Scientist: The target is a bacterial IS200/IS605 family transposase.

Target sequence: MKPGVFTQLYVQLVFAVQNRENLLRNDLRPRIFEYISGIITSLKQKPIIVNGVSDHVHIFYGMNPTISVSDTVYEIKRGSSLFINNNRLIPGKFLWQEGYGGFTYSKSQIERVFNYIKNQEIHHTRKSFREEYMDILEKTLTDYDPRFLFEFYDPIP

Starting minibinder: REKRRRIRIEIEISNKEEAEKLIDKLAKLLEKLSESGGGEIGQLVFFVNKGKFWARLKLEVPEQ

Colleague: All structures and binding outcomes here are computed, and only experiments could confirm them.

Scientist: Does swapping the binder's phenylalanine 46 to tyrosine and valine 61 to leucine weaken binding?

Colleague: Yes, predicted binding is far weaker, so the starting design stays. Binder Phe46 nestles among the target's Leu13, Val69, Tyr100, Gly101 and Gly102, while Val61 has no steady contact. An added hydroxyl may suit that largely nonpolar pocket poorly, but the variant has no reliable modelled placement to confirm this.

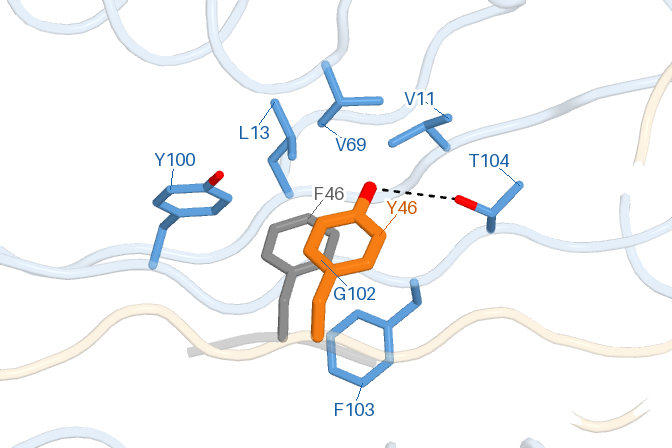
Phenylalanine 46 to tyrosine near target Leu13, Val69 and Tyr100, with the old side chain gray, the new one orange and target residues blue. Only one of the repeated predictions is pictured each time, with dashes for its possible hydrogen bonds; some don't hold up in repeat predictions, and the text doesn't count them.

Scientist: Is glutamate 12 to arginine, with glutamate 31 to tyrosine, an upgrade over the start?

Colleague: Yes, it's a predicted upgrade and becomes the current lead. On the binder's helix, Glu31 hydrogen-bonds to the backbone of target Gln8 and Leu9. Tyr31 gives up those bonds and a contact with target Met63, but still lies against Gln8, Leu9 and Pro65. A ring may suit this partly greasy patch better than a charge. Position 12 has no steady contact before or after, though its contribution can't be excluded.

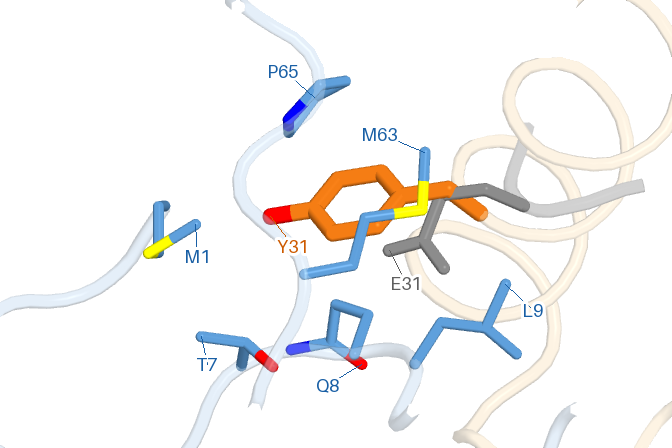
Glutamate 31 to tyrosine beside target Gln8, Leu9, Met63 and Pro65.

Scientist: Assuming a design with glutamate 35 to histidine and glutamate 40 to methionine were built, would it beat the current lead?

Colleague: Probably not; they're predicted to be even, so the lead stays. Binder position 35 shifts from target Gln8 to Thr7, and binder Tyr31 also leaves Gln8. Met40 drops the glutamate's hydrogen bonds to target Ser106 and Ser108, which suggests those bonds are dispensable.

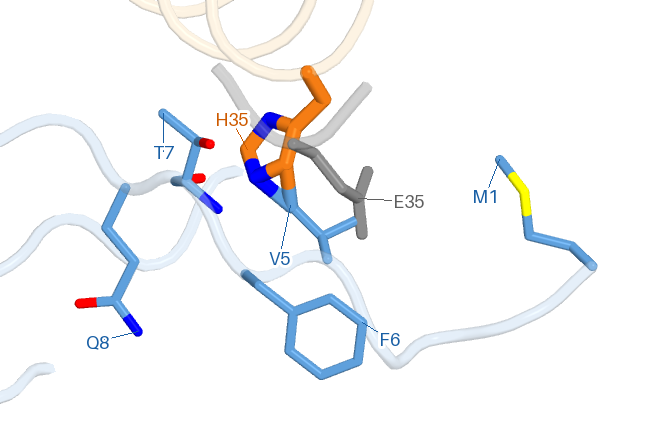
Glutamate 35 to histidine near target Thr7 and Gln8.

Scientist: Is binding enhanced by tyrosine 31 to valine plus valine 45 to arginine?

Colleague: No, computed binding is greatly diminished. Val31 keeps only target Leu9. Arg45 retains target Phe103 and trades Leu141 for Asp143 and Tyr144. Meanwhile, binder Gln43 loses its hydrogen bond to target Thr104, and binder Phe46 loses Leu13 and Gly101 from its pocket. The missing ring, a charge on a nonpolar surface, or both could be responsible.

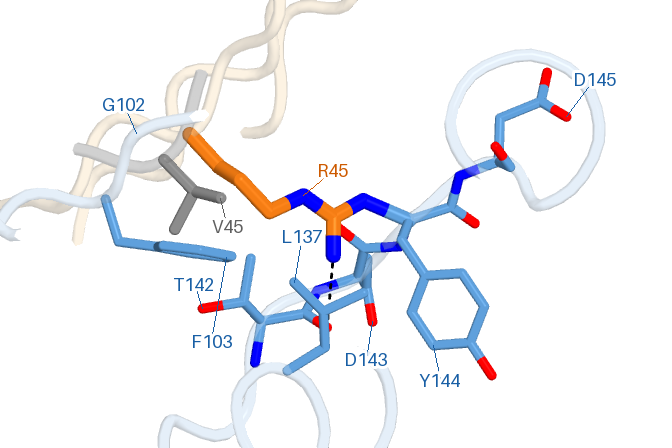
Valine 45 to arginine among target Phe103, Asp143 and Tyr144.

Scientist: With leucine 44 to aspartate and valine 48 to alanine, would the binder lose grip?

Colleague: Yes, its predicted grip loosens sharply. Binder Leu44 and Val48 pair backbone to backbone with target Thr104 and Tyr100, respectively, and pack against them. The variant can't be placed with confidence. Aspartate and alanine both favor strands less and offer less nonpolar surface, which may undermine the pairing.

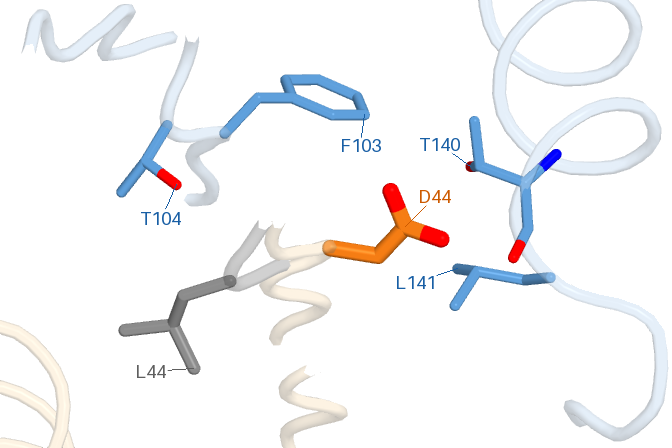
Leucine 44 to aspartate near target Phe103 and Thr104, with the variant laid onto the earlier design's pose.

Scientist: Relative to the current lead, would lysine 28 to glutamate and tyrosine 31 to phenylalanine raise or lower binding?

Colleague: Neither; binding is expected to stay about level, and the swaps aren't kept. Phe31 covers target Gln8, Leu9 and Pro65 and adds Met63, so the tyrosine's hydroxyl seems unnecessary. Binder position 28 only grazes the target with either charge. Elsewhere, binder Arg56 picks up target Tyr144.

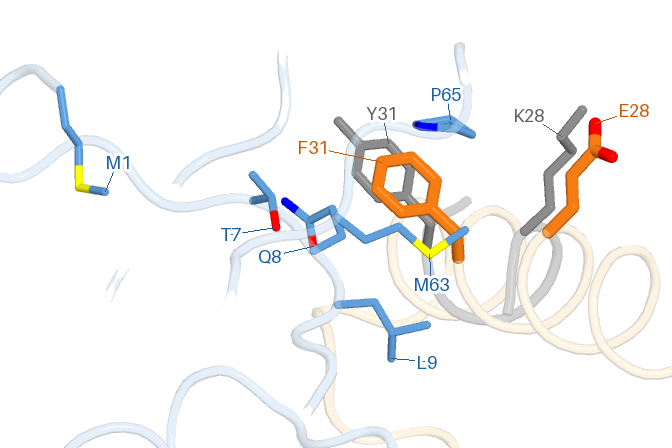
Tyrosine 31 to phenylalanine and lysine 28 to glutamate near target Leu9, Met63 and Pro65.

Scientist: Does aspartate 24 to glutamine, with leucine 44 to isoleucine, make this a weaker binder?

Colleague: Yes, much weaker in the prediction. Binder Asp24 hydrogen-bonds to target Ser70's side chain and to the backbone of Val69 and Ser70 at the start of a helix, a natural site for a short, negative side chain. Longer, neutral glutamine may fit badly there. But no trustworthy complex emerges, and Ile44, at the position pairing with target Thr104, could share the blame.

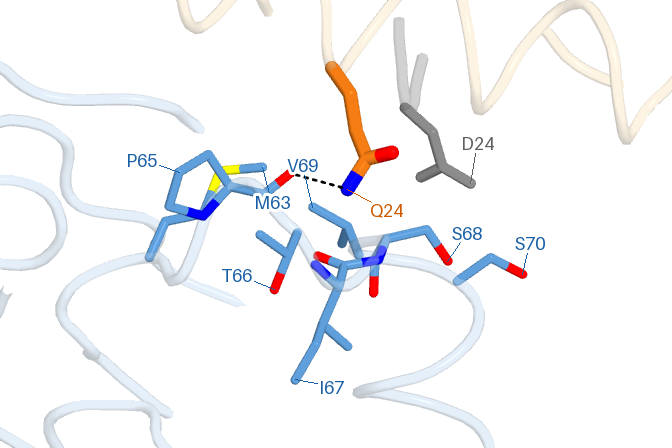
Aspartate 24 to glutamine beside target Ser68, Val69 and Ser70.

Scientist: Is glutamate 10 to asparagine plus leucine 30 to isoleucine an upgrade?

Colleague: No, it's modelled as a sideways move, leaving the lead in place. Ile30 rests on target Leu9 as leucine does, and binder position 10 still has no steady partner. New contacts from binder Gln43 and Val45 to target Thr142 bring no evident gain.

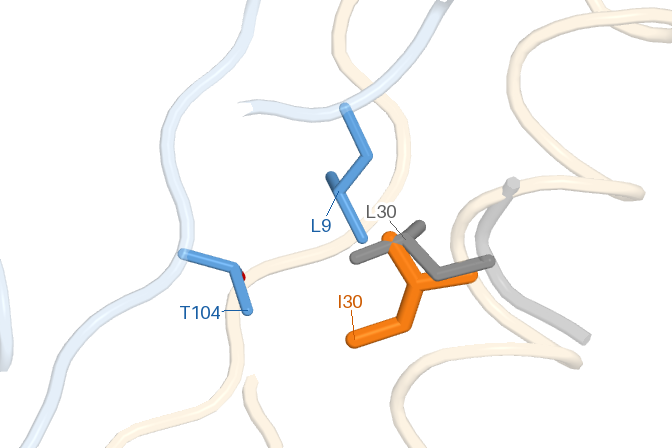
Leucine 30 to isoleucine with target Leu9 and Thr104.

Scientist: If built, would a design with tyrosine 31 to lysine and valine 45 to isoleucine beat the current lead?

Colleague: Probably not; it's predicted to fall far short. Lys31 keeps target Leu9 and Pro65 but loses Gln8, while Ile45 keeps target Phe103 and trades Leu141 for Thr142. Those modest shifts hardly explain so large a drop. Position 31 may prefer a ring, but both designs that remove it also enlarge binder Val45.

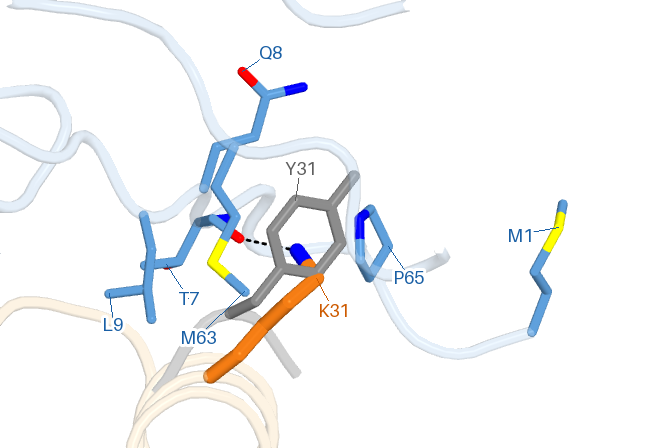
Tyrosine 31 to lysine near target Gln8, Leu9 and Pro65.

Scientist: Do arginine 12 to lysine and leucine 44 to isoleucine enhance binding?

Colleague: No, predicted binding is diminished. The contacts don't show why: Ile44 preserves the bonds and packing with target Thr104, Lys12 gains target Phe148, and binder Ile23 gains target Val69. Both designs containing Ile44 suffer, so its branching near the backbone may be unfavorable. The milder loss here hints that replacing binder Asp24 carries its own cost.

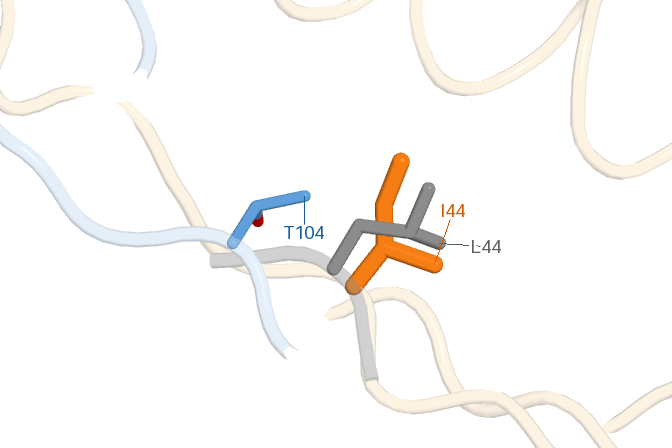
Leucine 44 to isoleucine beside target Thr104.

Scientist: If glutamate 10 to methionine and lysine 28 to methionine were made, would the grip loosen?

Colleague: No, the computed grip stays about the same, and neither swap carries forward. From positions with little previous contact, Met10 reaches target Phe148 and Met28 settles on target Pro65. Binder Gln43, Val45 and Phe46 add contacts with target Leu141, Leu137 and Tyr133, respectively. Touching more of the target needn't improve predicted binding.

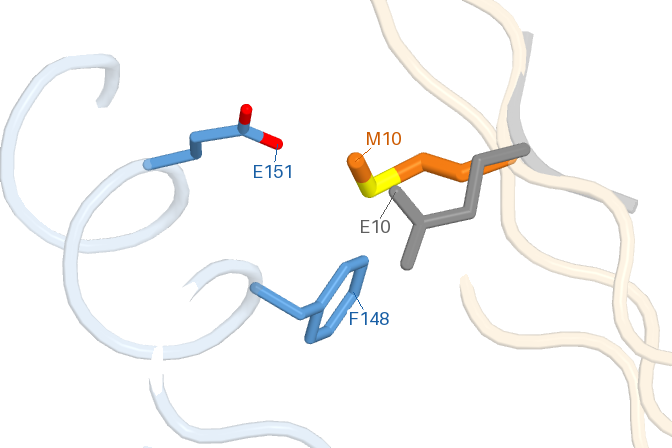
Glutamate 10 to methionine near target Phe148 and Glu151, with the old binder laid onto the new pose.

Scientist: Would glutamate 10 to tyrosine with leucine 30 to alanine be expected to raise or lower binding?

Colleague: Lower it, according to the prediction. Tyr10 merely brushes target Asp143. Ala30 still meets target Leu9, and binder Ser34 gains a hydrogen bond to target Gln8's backbone. Alanine probably covers Leu9 less fully than leucine or isoleucine, though the tyrosine could also matter.

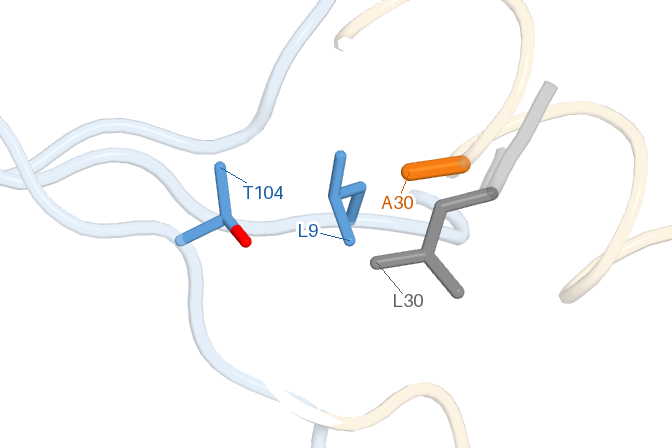
Leucine 30 to alanine with target Leu9 and Thr104.

Scientist: Do isoleucine 13 to proline and glutamine 43 to asparagine make a weaker binder?

Colleague: No, a stronger one by prediction, and this becomes the current lead. Binder position 13 sits in a loop without steady target contact either way. The shorter Asn43 loses the hydrogen bond to target Thr104's backbone and only skims Thr104 and Thr142. Elsewhere, binder Glu20 and Ile23 gain packing against target Tyr100 and Val69, respectively. Proline might stiffen the loop and help seat the helix, but neither swap is tested alone.

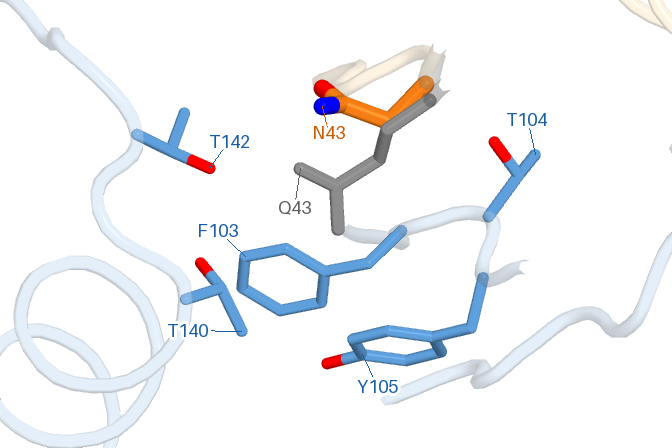
Glutamine 43 to asparagine near target Thr104 and Thr142.

Scientist: Is phenylalanine 46 to arginine, with asparagine 49 to tyrosine, an upgrade over that lead?

Colleague: No, it's a steep predicted downgrade, with no dependable bound arrangement. Binder Asn49 makes only glancing contact around target Glu98 and Phe152, whereas Phe46 fills the pocket by target Leu13 and Val69. Burying a charge there is the likelier problem, consistent with the design carrying tyrosine at 46.

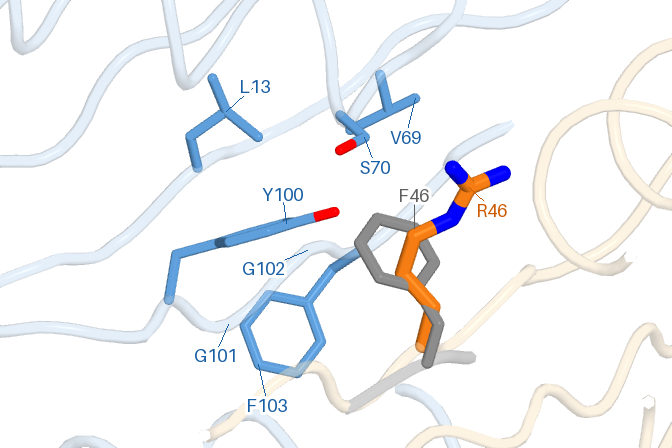
Phenylalanine 46 to arginine among target Leu13, Val69 and Tyr100.

Scientist: Assuming isoleucine 23 to valine and tryptophan 54 to arginine were built in, would that beat the current lead?

Colleague: Probably not; they're modelled as even, so the lead holds. Val23 maintains the contact with target Val69. Arg54 lies against target Phe148, as tryptophan does, and adds a salt bridge to Glu151, while binder Lys58 bonds to target Asp143's backbone. These polar gains may just offset the reduced nonpolar surface.

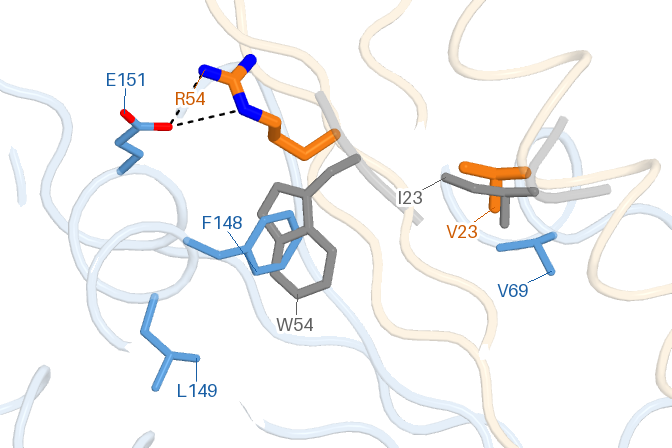
Tryptophan 54 to arginine and isoleucine 23 to valine with target Val69, Phe148 and Glu151.

Scientist: Is binding enhanced by arginine 8 to leucine and arginine 56 to lysine?

Colleague: No, predicted binding is essentially unaltered, and the lead stays. Leu8 gives up a salt bridge to target Asp143. Lys56 still bonds to that residue's backbone but stops packing against it and Tyr144. Binder Asp24 also loses its hydrogen bonds, so those aren't always essential. New contacts from binder Ser34 to target Gln8 and binder Asn43 to target Gln109 may compensate.

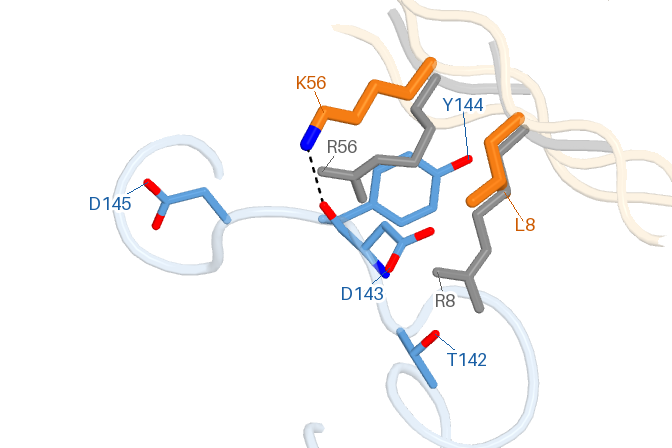
Arginine 56 to lysine and arginine 8 to leucine near target Asp143 and Tyr144.

Scientist: With leucine 30 to phenylalanine and phenylalanine 47 to methionine, would the binder lose grip?

Colleague: No, its modelled grip is about the same, so neither swap is adopted. Phe30 still covers target Leu9, suggesting that various large nonpolar residues serve there. Met47 keeps target Phe152 but loses Phe148. Binder Ile23 leaves target Val69, while binder Ser34 and Asn43 gain hydrogen bonds to target Gln8 and Gln109, perhaps balancing the losses.

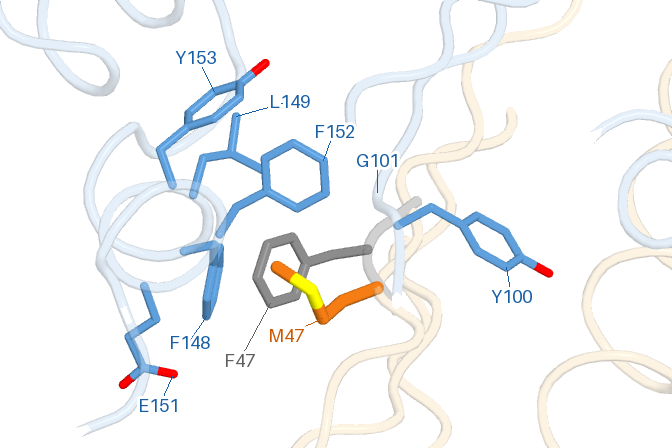
Phenylalanine 47 to methionine beside target Phe148 and Phe152.

Scientist: Which design is best overall?

Colleague: The one combining glutamate 12 to arginine, isoleucine 13 to proline, glutamate 31 to tyrosine and glutamine 43 to asparagine. It's predicted to bind better than the start, with a confidently modelled interface. In that complex, binder Arg12 forms a salt bridge with target Asp145 and touches Phe148.

Final sequence: REKRRRIRIEIRPSNKEEAEKLIDKLAKLLYKLSESGGGEIGNLVFFVNKGKFWARLKLEVPEQ

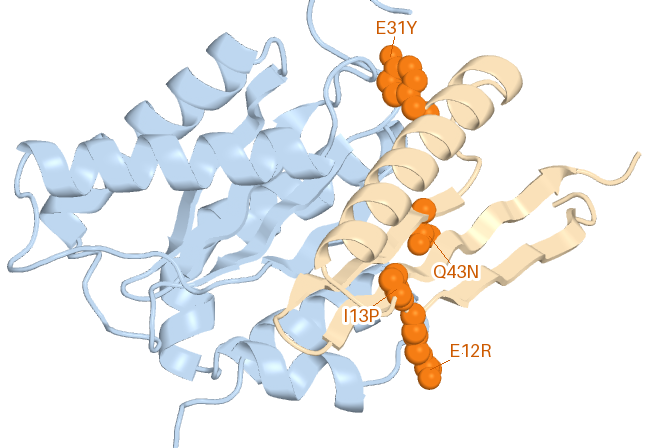
The whole final complex, with the target pale blue, the binder pale orange and side chains that differ from the start as orange spheres.

Scientist: So what does this target want from a binder?

Colleague: The predictions favor a binder strand paired with the target's Tyr100 to Thr104 stretch, carrying nonpolar Leu44, Val45 and Val48, with Phe46 in the pocket by target Leu13 and Val69. On the binder's helix, they favor aspartate at 24 facing target Val69 and Ser70, a large nonpolar residue at 30 against target Leu9, and tyrosine or phenylalanine at 31 by target Leu9 and Pro65. Binder Pro13 with Asn43 is also favored, while positions 28, 35 and 40 and the contacts around target Asp143 and Phe148 look more forgiving.

Because the swaps come in pairs, these individual preferences are inferences. The predictions argue against adding polarity at binder position 46, putting aspartate or isoleucine at 44, enlarging 45, shrinking 30 or 48 to alanine, using glutamine at 24, or removing the ring at 31.